Substitutions in a nanobody designed against an AMMECR1 domain-containing protein

The target is an AMMECR1 domain-containing protein from Strongyloidea: MTGGAASVDMAVFCFDVIAAAVNNHSDPPVPPSIPNDKFPLFVTWKKGSHRRLRGCIGTFSQLHLHTGLRDYAITSAFHDSRFDPVRKEEIPHLHCGVSLLIKFESAHDYMDWTIGMHGIRIHFMDGSIRRDAVYLPEVAYEQGWDHLETINNLIEKGGYRGRIDEGFRLSLQVTRFQSSKVMISYDEYMRYKRALK

The starting nanobody, numbered sequentially like the target, is: DVQLVESGGGLVQPGGSLRLSCAASGDTSGIYAMGWYRQAPGKQRELVATILNSGRTRYADSVKGRFTISRDNAKNTVYLQMNSLRPEDTAVYYCNALAKLSPAYTLSYWGQGTLVTVSS

Predicted structure:
Amino acid sequence: MTGGAASVDMAVFCFDVIAAAVNNHSDPPVPPSIPNDKFPLFVTWKKGSHRRLRGCIGTFSQLHLHTGLRDYAITSAFHDSRFDPVRKEEIPHLHCGVSLLIKFESAHDYMDWTIGMHGIRIHFMDGSIRRDAVYLPEVAYEQGWDHLETINNLIEKGGYRGRIDEGFRLSLQVTRFQSSKVMISYDEYMRYKRALK
Amino acid sequence: DVQLVESGGGLVQPGGSLRLSCAASGDTSGIYAMGWYRQAPGKQRELVATILNSGRTRYADSVKGRFTISRDNAKNTVYLQMNSLRPEDTAVYYCNALAKLSPAYTLSYWGQGTLVTVSS
């Protein structure tokens, strides 16, 4: 986990944050074990034994972890407009996931990344319009796409409606990155809380 | 990449009205919801109102009946009409957009904020 930044402590903190919120308690202090470095991040809530999606909001902006984890624990639990706000009674049935985006690197071209390991972000000009688009690391693998299929779909996702040929693909500014993820259940959260006593 | 620009903030007397605007630009094709949050000094940011592409709206209890969110579909612009303003509505108001990144993952975009001051 040397390149991975996501830790169980971060998911535990996210649980503390929403537990305090539903009980109208003061915000919990950030554990000192969580460094306040900057990362893009997502917080995911899943519910029940089948781990159904319950909320997942994030950003590609670089956020200090202390404020970022707090804000997105709250936003993903209570302000994901796909779902009603999480209720107090649901918390014992939740799983918390934290994803940090890491290891951003310029790629030589649209082929210079590893399916299943890297997400990719592209930047390009569509006439005078600057466009960008991104796929998370799992997307190409889950879709069964090769590099060419992935980049063509990503260009279209970015809003480009013109001709896509090899010259255009080679002209893209491509960035590759990885994700560091952790997920814990409420039962795991409670076990960690007891161990800290 | 999505950019959000708020406008319409200012100083207003209690009982007065303001209309906030937020224009979205850039790659707006994935946006499925827009809304307004506010943050008063020393407080956490709180949701004020949201509107889905379908037109479905949701409001914080503290603003129901006083605030109305609306959307101009052609302009990718949302508005917050704030009536019967109270001193406790004083805050920086932030525009927010939620855009689909993947089936599970949503990106949250924020504007720089516009200050609303309700002077008693």

All structures and outcomes here are computed predictions that no experiment has checked.

The first variant, R58Y/L101I, renders the binder far less potent in the prediction. In the starting design, CDR3 residue L101 lies against the target's hydrophobic F42, F60 and L136 and makes a backbone hydrogen bond to target K157. Isoleucine keeps F42 and L136 but loses the other two, perhaps because it branches closer to the backbone. In CDR2, R58 only grazes the target, and tyrosine finds no lasting contact. Either substitution could be responsible, and the starting design remains the incumbent, the best design so far.

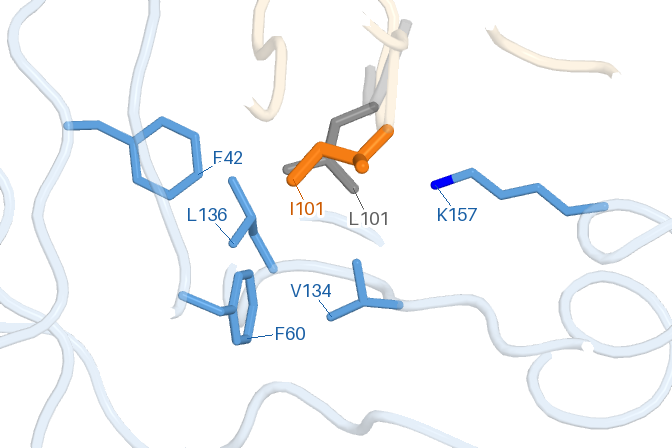
L101I, with the old side chain in gray, the new one in orange, and target F42, F60, L136 and K157 in blue. The close-ups each come from a single predicted structure, whose polar contacts are dashed; some don't hold up in repeat predictions, and the text doesn't count them.

With S108A, predicted binding comes out stronger than for the incumbent. Serine and alanine at this CDR3 position both pair backbone to backbone with target G58 and rest against target Y72. The contacts do not explain the gain, and binder Y105 even loses a hydrogen bond to target S99. One possibility is that a methyl group suits the aromatic ring better than a hydroxyl, which is costly to take out of water. S108A is carried forward.

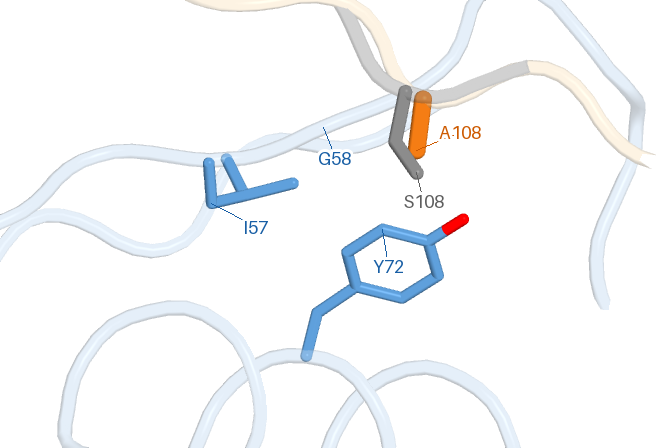
S108A beside target I57, G58 and Y72.

By the model's reckoning, the T106Q/L107Y variant is a far weaker binder than the incumbent. In CDR3, T106 forms backbone hydrogen bonds with the target strand at C56 and G58, while L107 fits against target F42, T59 and F60. The variant cannot be placed reliably on the target, so its contacts are unknown. Both replacements are larger and may crowd this closely paired stretch. Neither is kept.

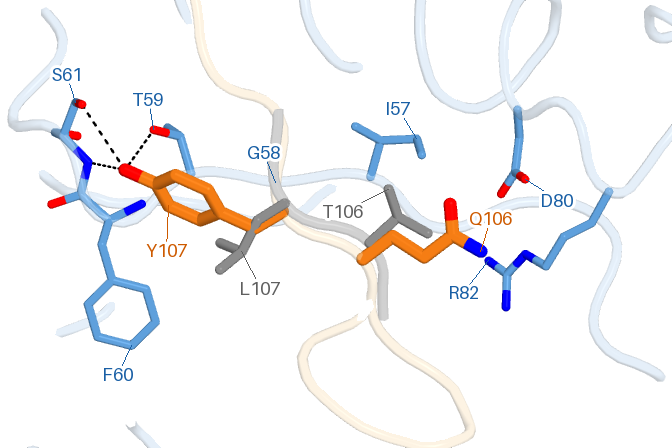
T106Q/L107Y with target I57, G58, T59, F60 and R82.

If K100F/L101I is introduced, the computed verdict for binding is a large impairment. Binder K100 has no stable partner, and phenylalanine there gains a contact with target R82. Next door, I101 touches target F42, V134 and L136 but lacks leucine's backbone bond to K157. A second poor result casts suspicion on isoleucine, although it again has a companion. The incumbent stands.

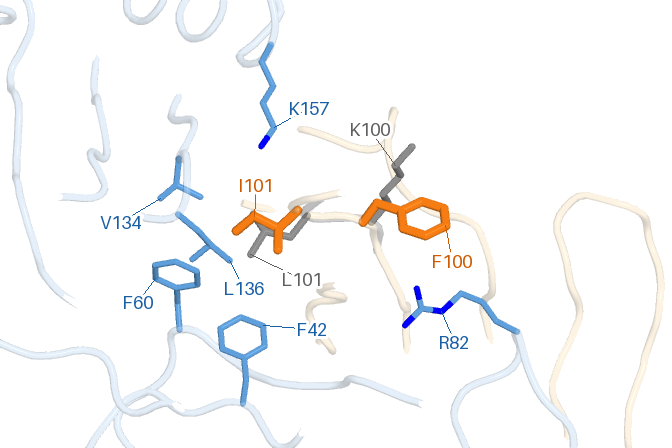
K100F/L101I with target F42, R82, V134, L136 and K157.

D27G in CDR1 leaves the binder's predicted potency about where it was. The aspartate only brushes target D132, and glycine makes no persistent contact. Removing an acid near another acid can help in principle, but this encounter seems too peripheral to matter. The substitution is not adopted.

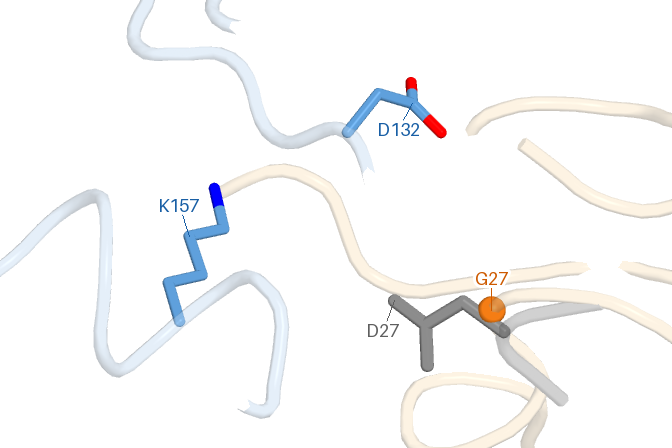
Binder substitution D27G near target D132 and K157.

With Y32K/L101E, modelled binding comes out far weaker than for the incumbent. Binder E101 forms a salt bridge with target K157 but gives up the hydrophobic contacts with F42 and L136. In CDR1, lysine loses the contact Y32 makes with target R82, and binder A104 also lets go of target L53 and R82. A new charge pair appears to be poor compensation for so much lost packing, and the variant is dropped.

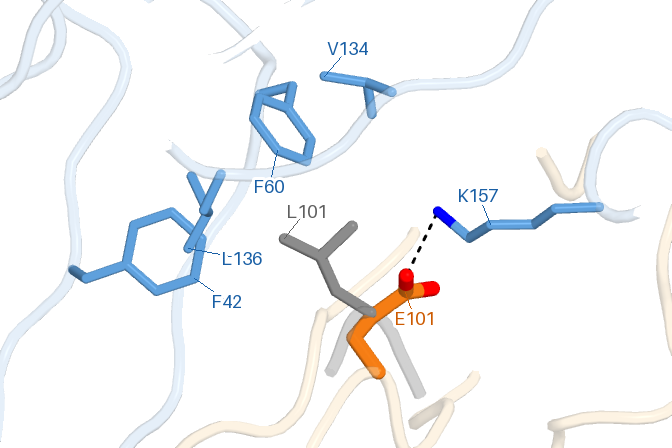
L101E with target F42, F60, L136 and K157.

The model rates the L98V variant a far weaker binder than the incumbent. L98, in CDR3, sits against target I57, which the shorter valine hardly reaches. Binder L52 gains a contact with target S81 and binder Y105 regains its bond to target S99, yet neither rescues the variant. Because this substitution comes alone, the loss belongs to it, and the likely lesson is that position 98 needs enough length to cover I57. Leucine stays.

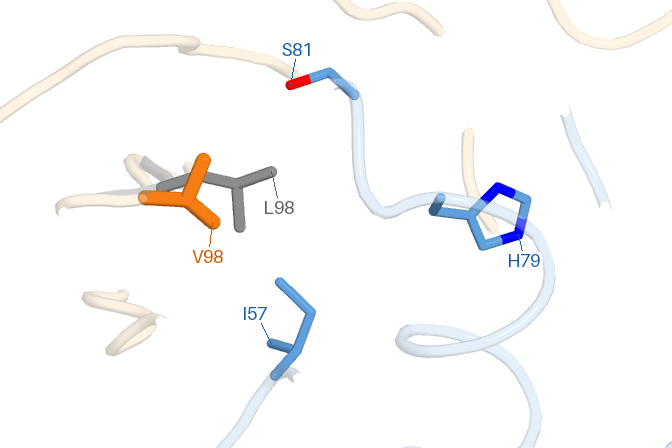
L98V with target I57, H79 and S81.

If P103E/A104E is introduced, the predicted verdict is improvement. Both CDR3 positions keep their backbone hydrogen bonds to target R82, and position 104 still leans on target L53. The addition is a salt bridge from binder E104 to target K46. A charge pair that costs no existing contact is a plausible source of the gain, though replacing the proline may also contribute. Both glutamates join A108 in the incumbent.

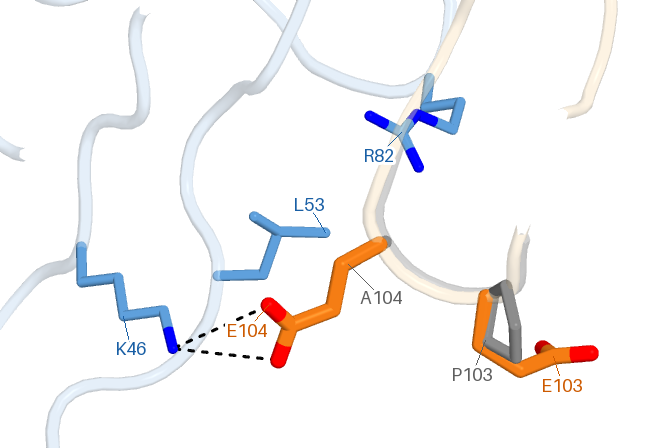
P103E/A104E with target K46, L53 and R82.

L98I/L107P is predicted to render the binder far less potent. The original leucines cover target I57 and the patch formed by F42, T59 and F60, but the variant yields no dependable bound structure to compare. Proline restricts the backbone, and here it would sit between binder residues 106 and 108, which both pair with the target strand. It may distort that pairing, and isoleucine may also fit less well at 98. The pair is discarded.

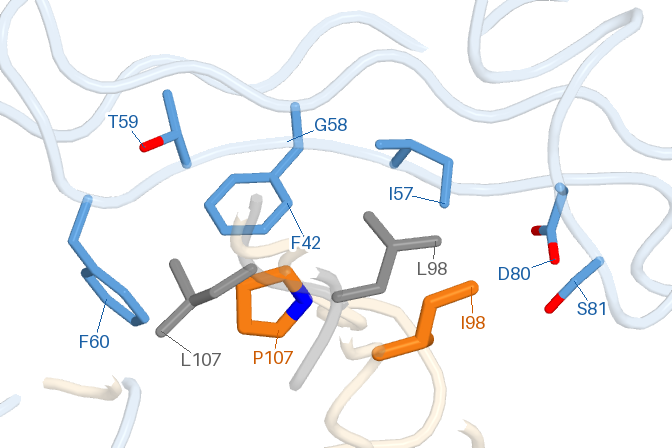
L98I/L107P with target F42, I57, G58, T59 and F60.

With A33H/L101W, computed binding comes out far weaker than for the incumbent. In CDR1, histidine touches and hydrogen-bonds to target S81, which alanine only skims. Tryptophan spreads across target F60, V134, Y135, L136 and K157, but loses leucine's contact with F42 and its backbone bond to K157. The large ring may be unable to settle where leucine does, although the histidine could also be at fault. The incumbent is unchanged.

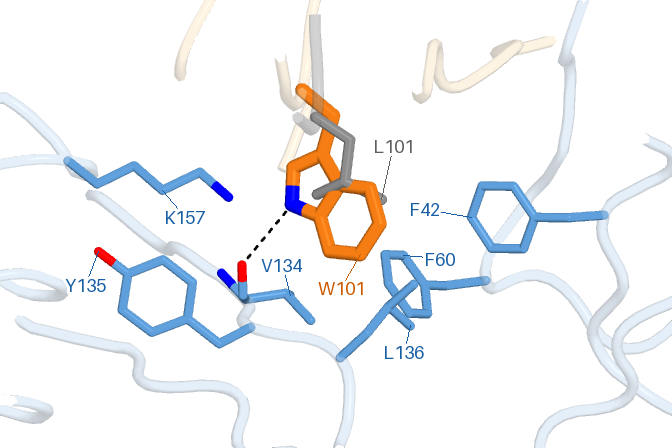
L101W among target F42, F60, V134, Y135, L136 and K157.

By the model's reckoning, A33H/A108S binds far more weakly than the incumbent. Binder H33 again bonds to target S81, and S108 has the same partners as alanine, target G58 and Y72. Restoring serine undoes an earlier gain, which probably accounts for part of the drop. Histidine has now appeared in two poor variants, though its contacts offer no reason. Neither substitution is retained.

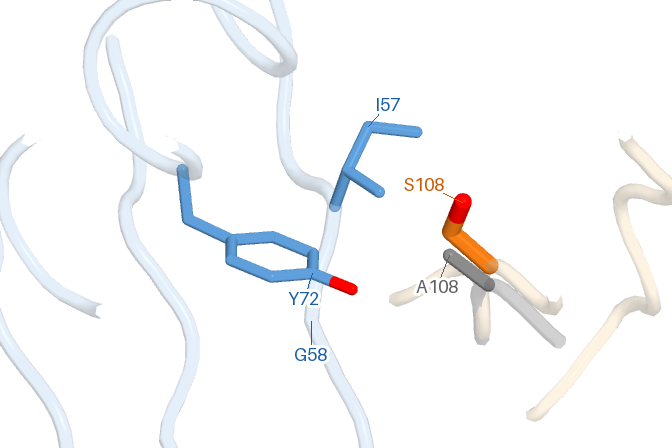
A108S beside target I57, G58 and Y72.

If G30S/L52I is introduced, the modelled verdict is improvement. Position 30 in CDR1 has no regular contact with the target as either glycine or serine, and position 52 in CDR2 only grazes target S81 as either leucine or isoleucine. These contacts do not explain the result, and an effect on loop shape is only a guess. Both substitutions enter the incumbent.

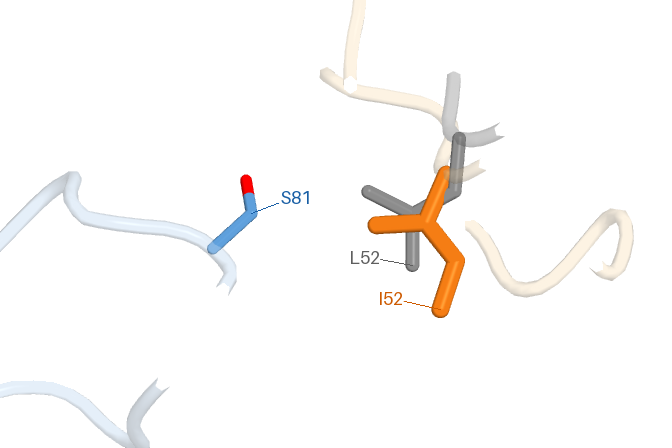
L52I near target S81.

E104A/T106Q renders the binder far less potent, according to the prediction. Alanine at 104 keeps the backbone bond to target R82 but loses the salt bridge to K46 and the contact with L53. Glutamine at 106 preserves the pairing with target C56 and G58, yet merely lies against R82, to which the incumbent's threonine hydrogen-bonds. Binder Y32 also loses a hydrogen bond it now makes to target D80. These losses probably add up, and the variant is set aside.

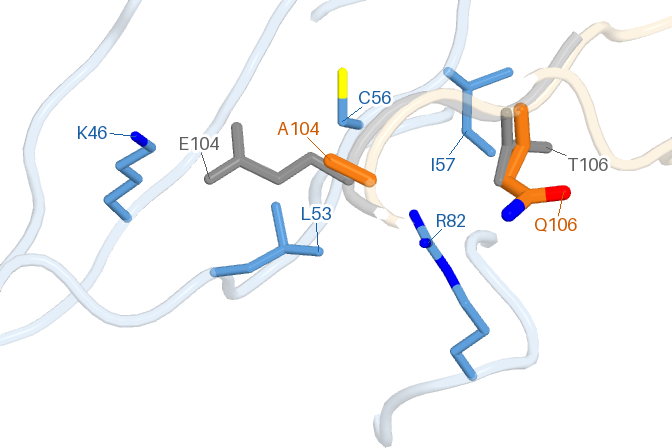
E104A/T106Q with target K46, L53, C56, I57 and R82.

With Y32W/R58N, predicted binding comes out weaker than for the incumbent. There, binder Y32 hydrogen-bonds to target D80 and R82, and binder R58 forms a salt bridge with target D84. Tryptophan rests on S81 and R82 without either hydrogen bond, while the shorter, neutral asparagine has no steady partner. Both changes remove polar links to a highly charged target loop, so either could matter. Neither is kept.

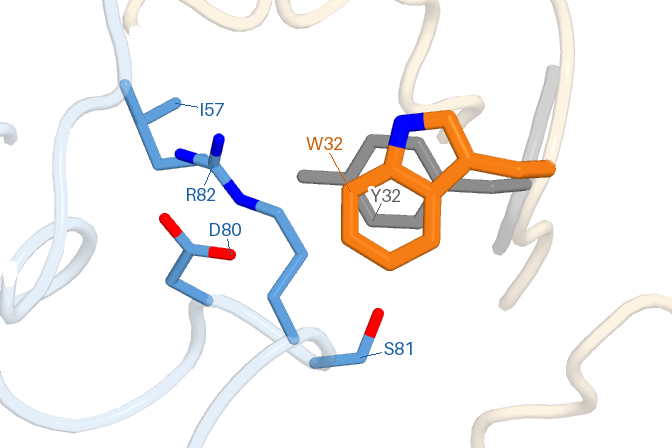
Y32W with target I57, D80, S81 and R82.

The model reckons the D27H/Y32V variant about as good a binder as the incumbent. Valine gives up the tyrosine's bonds to target D80 and R82 and just reaches S81, while histidine makes glancing contacts with target D132, K157 and G158. Either the Y32 bonds are worth less than they appear, or H27 offsets their loss. The incumbent keeps its place.

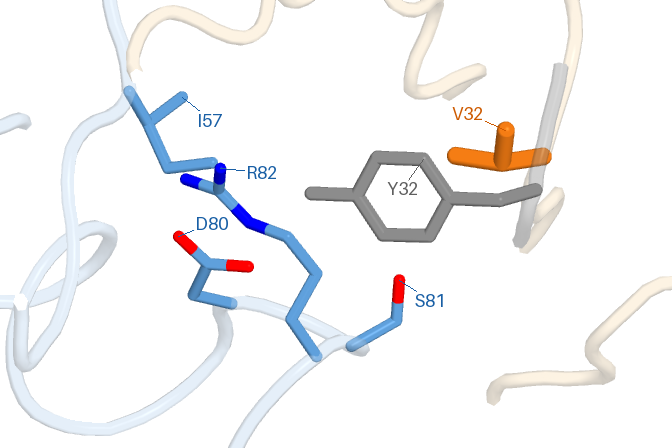
Y32V with target I57, D80, S81 and R82.

If L101I/E104A is introduced, the expected verdict is impairment. Binder I101 loses target F60, although this time the backbone bond to K157 survives. Binder A104 still touches target L53 but cannot form the salt bridge to K46. Every variant containing I101 has done worse, with or without the K157 bond, so that bond cannot be the whole explanation. L101 and E104 remain.

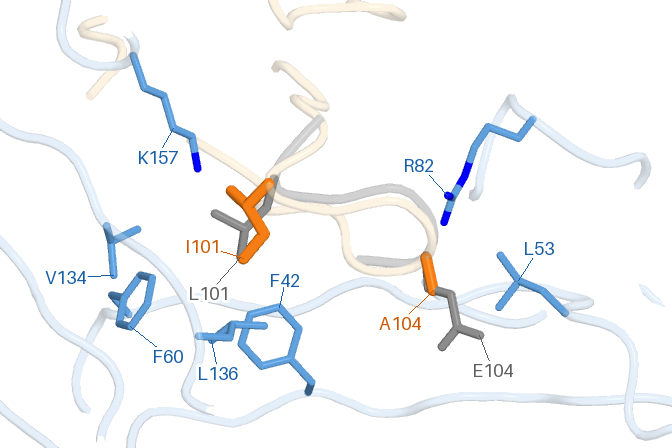
L101I/E104A with target F42, L53, F60, R82, L136 and K157.

R58M/Y105L renders the binder less potent in the model. Methionine trades the salt bridge to target D84 for a faint contact with P85. In CDR3, leucine meets the same target residues as Y105, namely F42, C56 and L136. The lost charge pair is the visible difference, but leucine may also fill the space less well than an aromatic ring. The variant is not carried forward.

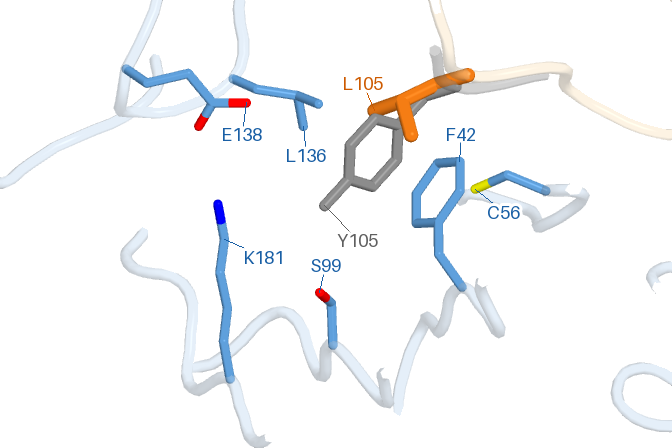
Y105L with target F42, C56, S99 and L136.

With Y32K/L101G, computed binding comes out weaker than for the incumbent. Glycine has no side chain to offer target F42, F60 and L136, and the bond to K157 goes too. Lysine at 32 loses the hydrogen bonds to target D80 and R82. The salt bridges from binder R58 and E104 also disappear, which suggests that the disturbance spreads beyond the substituted positions. The incumbent holds.

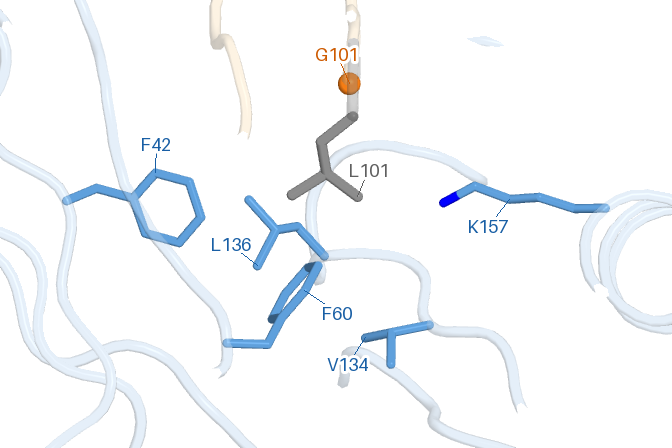
L101G with target F42, F60, V134, L136 and K157.

The best design overall carries G30S/L52I/P103E/A104E/S108A and is predicted to bind far better than the starting nanobody. Its sequence is: DVQLVESGGGLVQPGGSLRLSCAASGDTSSIYAMGWYRQAPGKQRELVATIINSGRTRYADSVKGRFTISRDNAKNTVYLQMNSLRPEDTAVYYCNALAKLSEEYTLAYWGQGTLVTVSS

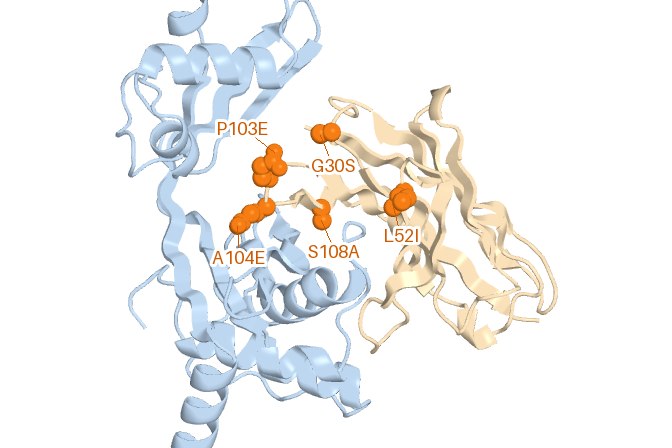
The final complex, with the target in pale blue, the binder in pale orange, and side chains that differ from the start as orange spheres.

The predictions favor a binder whose CDR3 pairs with the target strand at C56 and G58 through positions 106 and 108, with hydrophobic side chains around that pairing. The clearest preferences, each from a single substitution, are alanine over serine at 108, against target Y72, and leucine over valine at 98, against target I57. Paired substitutions also support keeping T106, along with L101, Y105 and L107 around target F42. Every variant that replaces L101 is predicted to bind more weakly, although each has a second change.

Around this core, the predictions favor complementary charges: glutamate at binder position 104 for target K46, and arginine at 58 for target D84. Binder S30, I52 and E103 arrive in favorable pairs, with their individual worth unknown, while positions 27 and 32 seem to allow some variation. Framework residues Y37 and L47 meet target H79, and framework W110 bonds to target Y72, but none is varied here. The predictions argue against shortening L98, putting bulkier residues or proline into the stretch at 106 and 107, placing histidine at 33, or gaining a salt bridge at the expense of hydrophobic contact.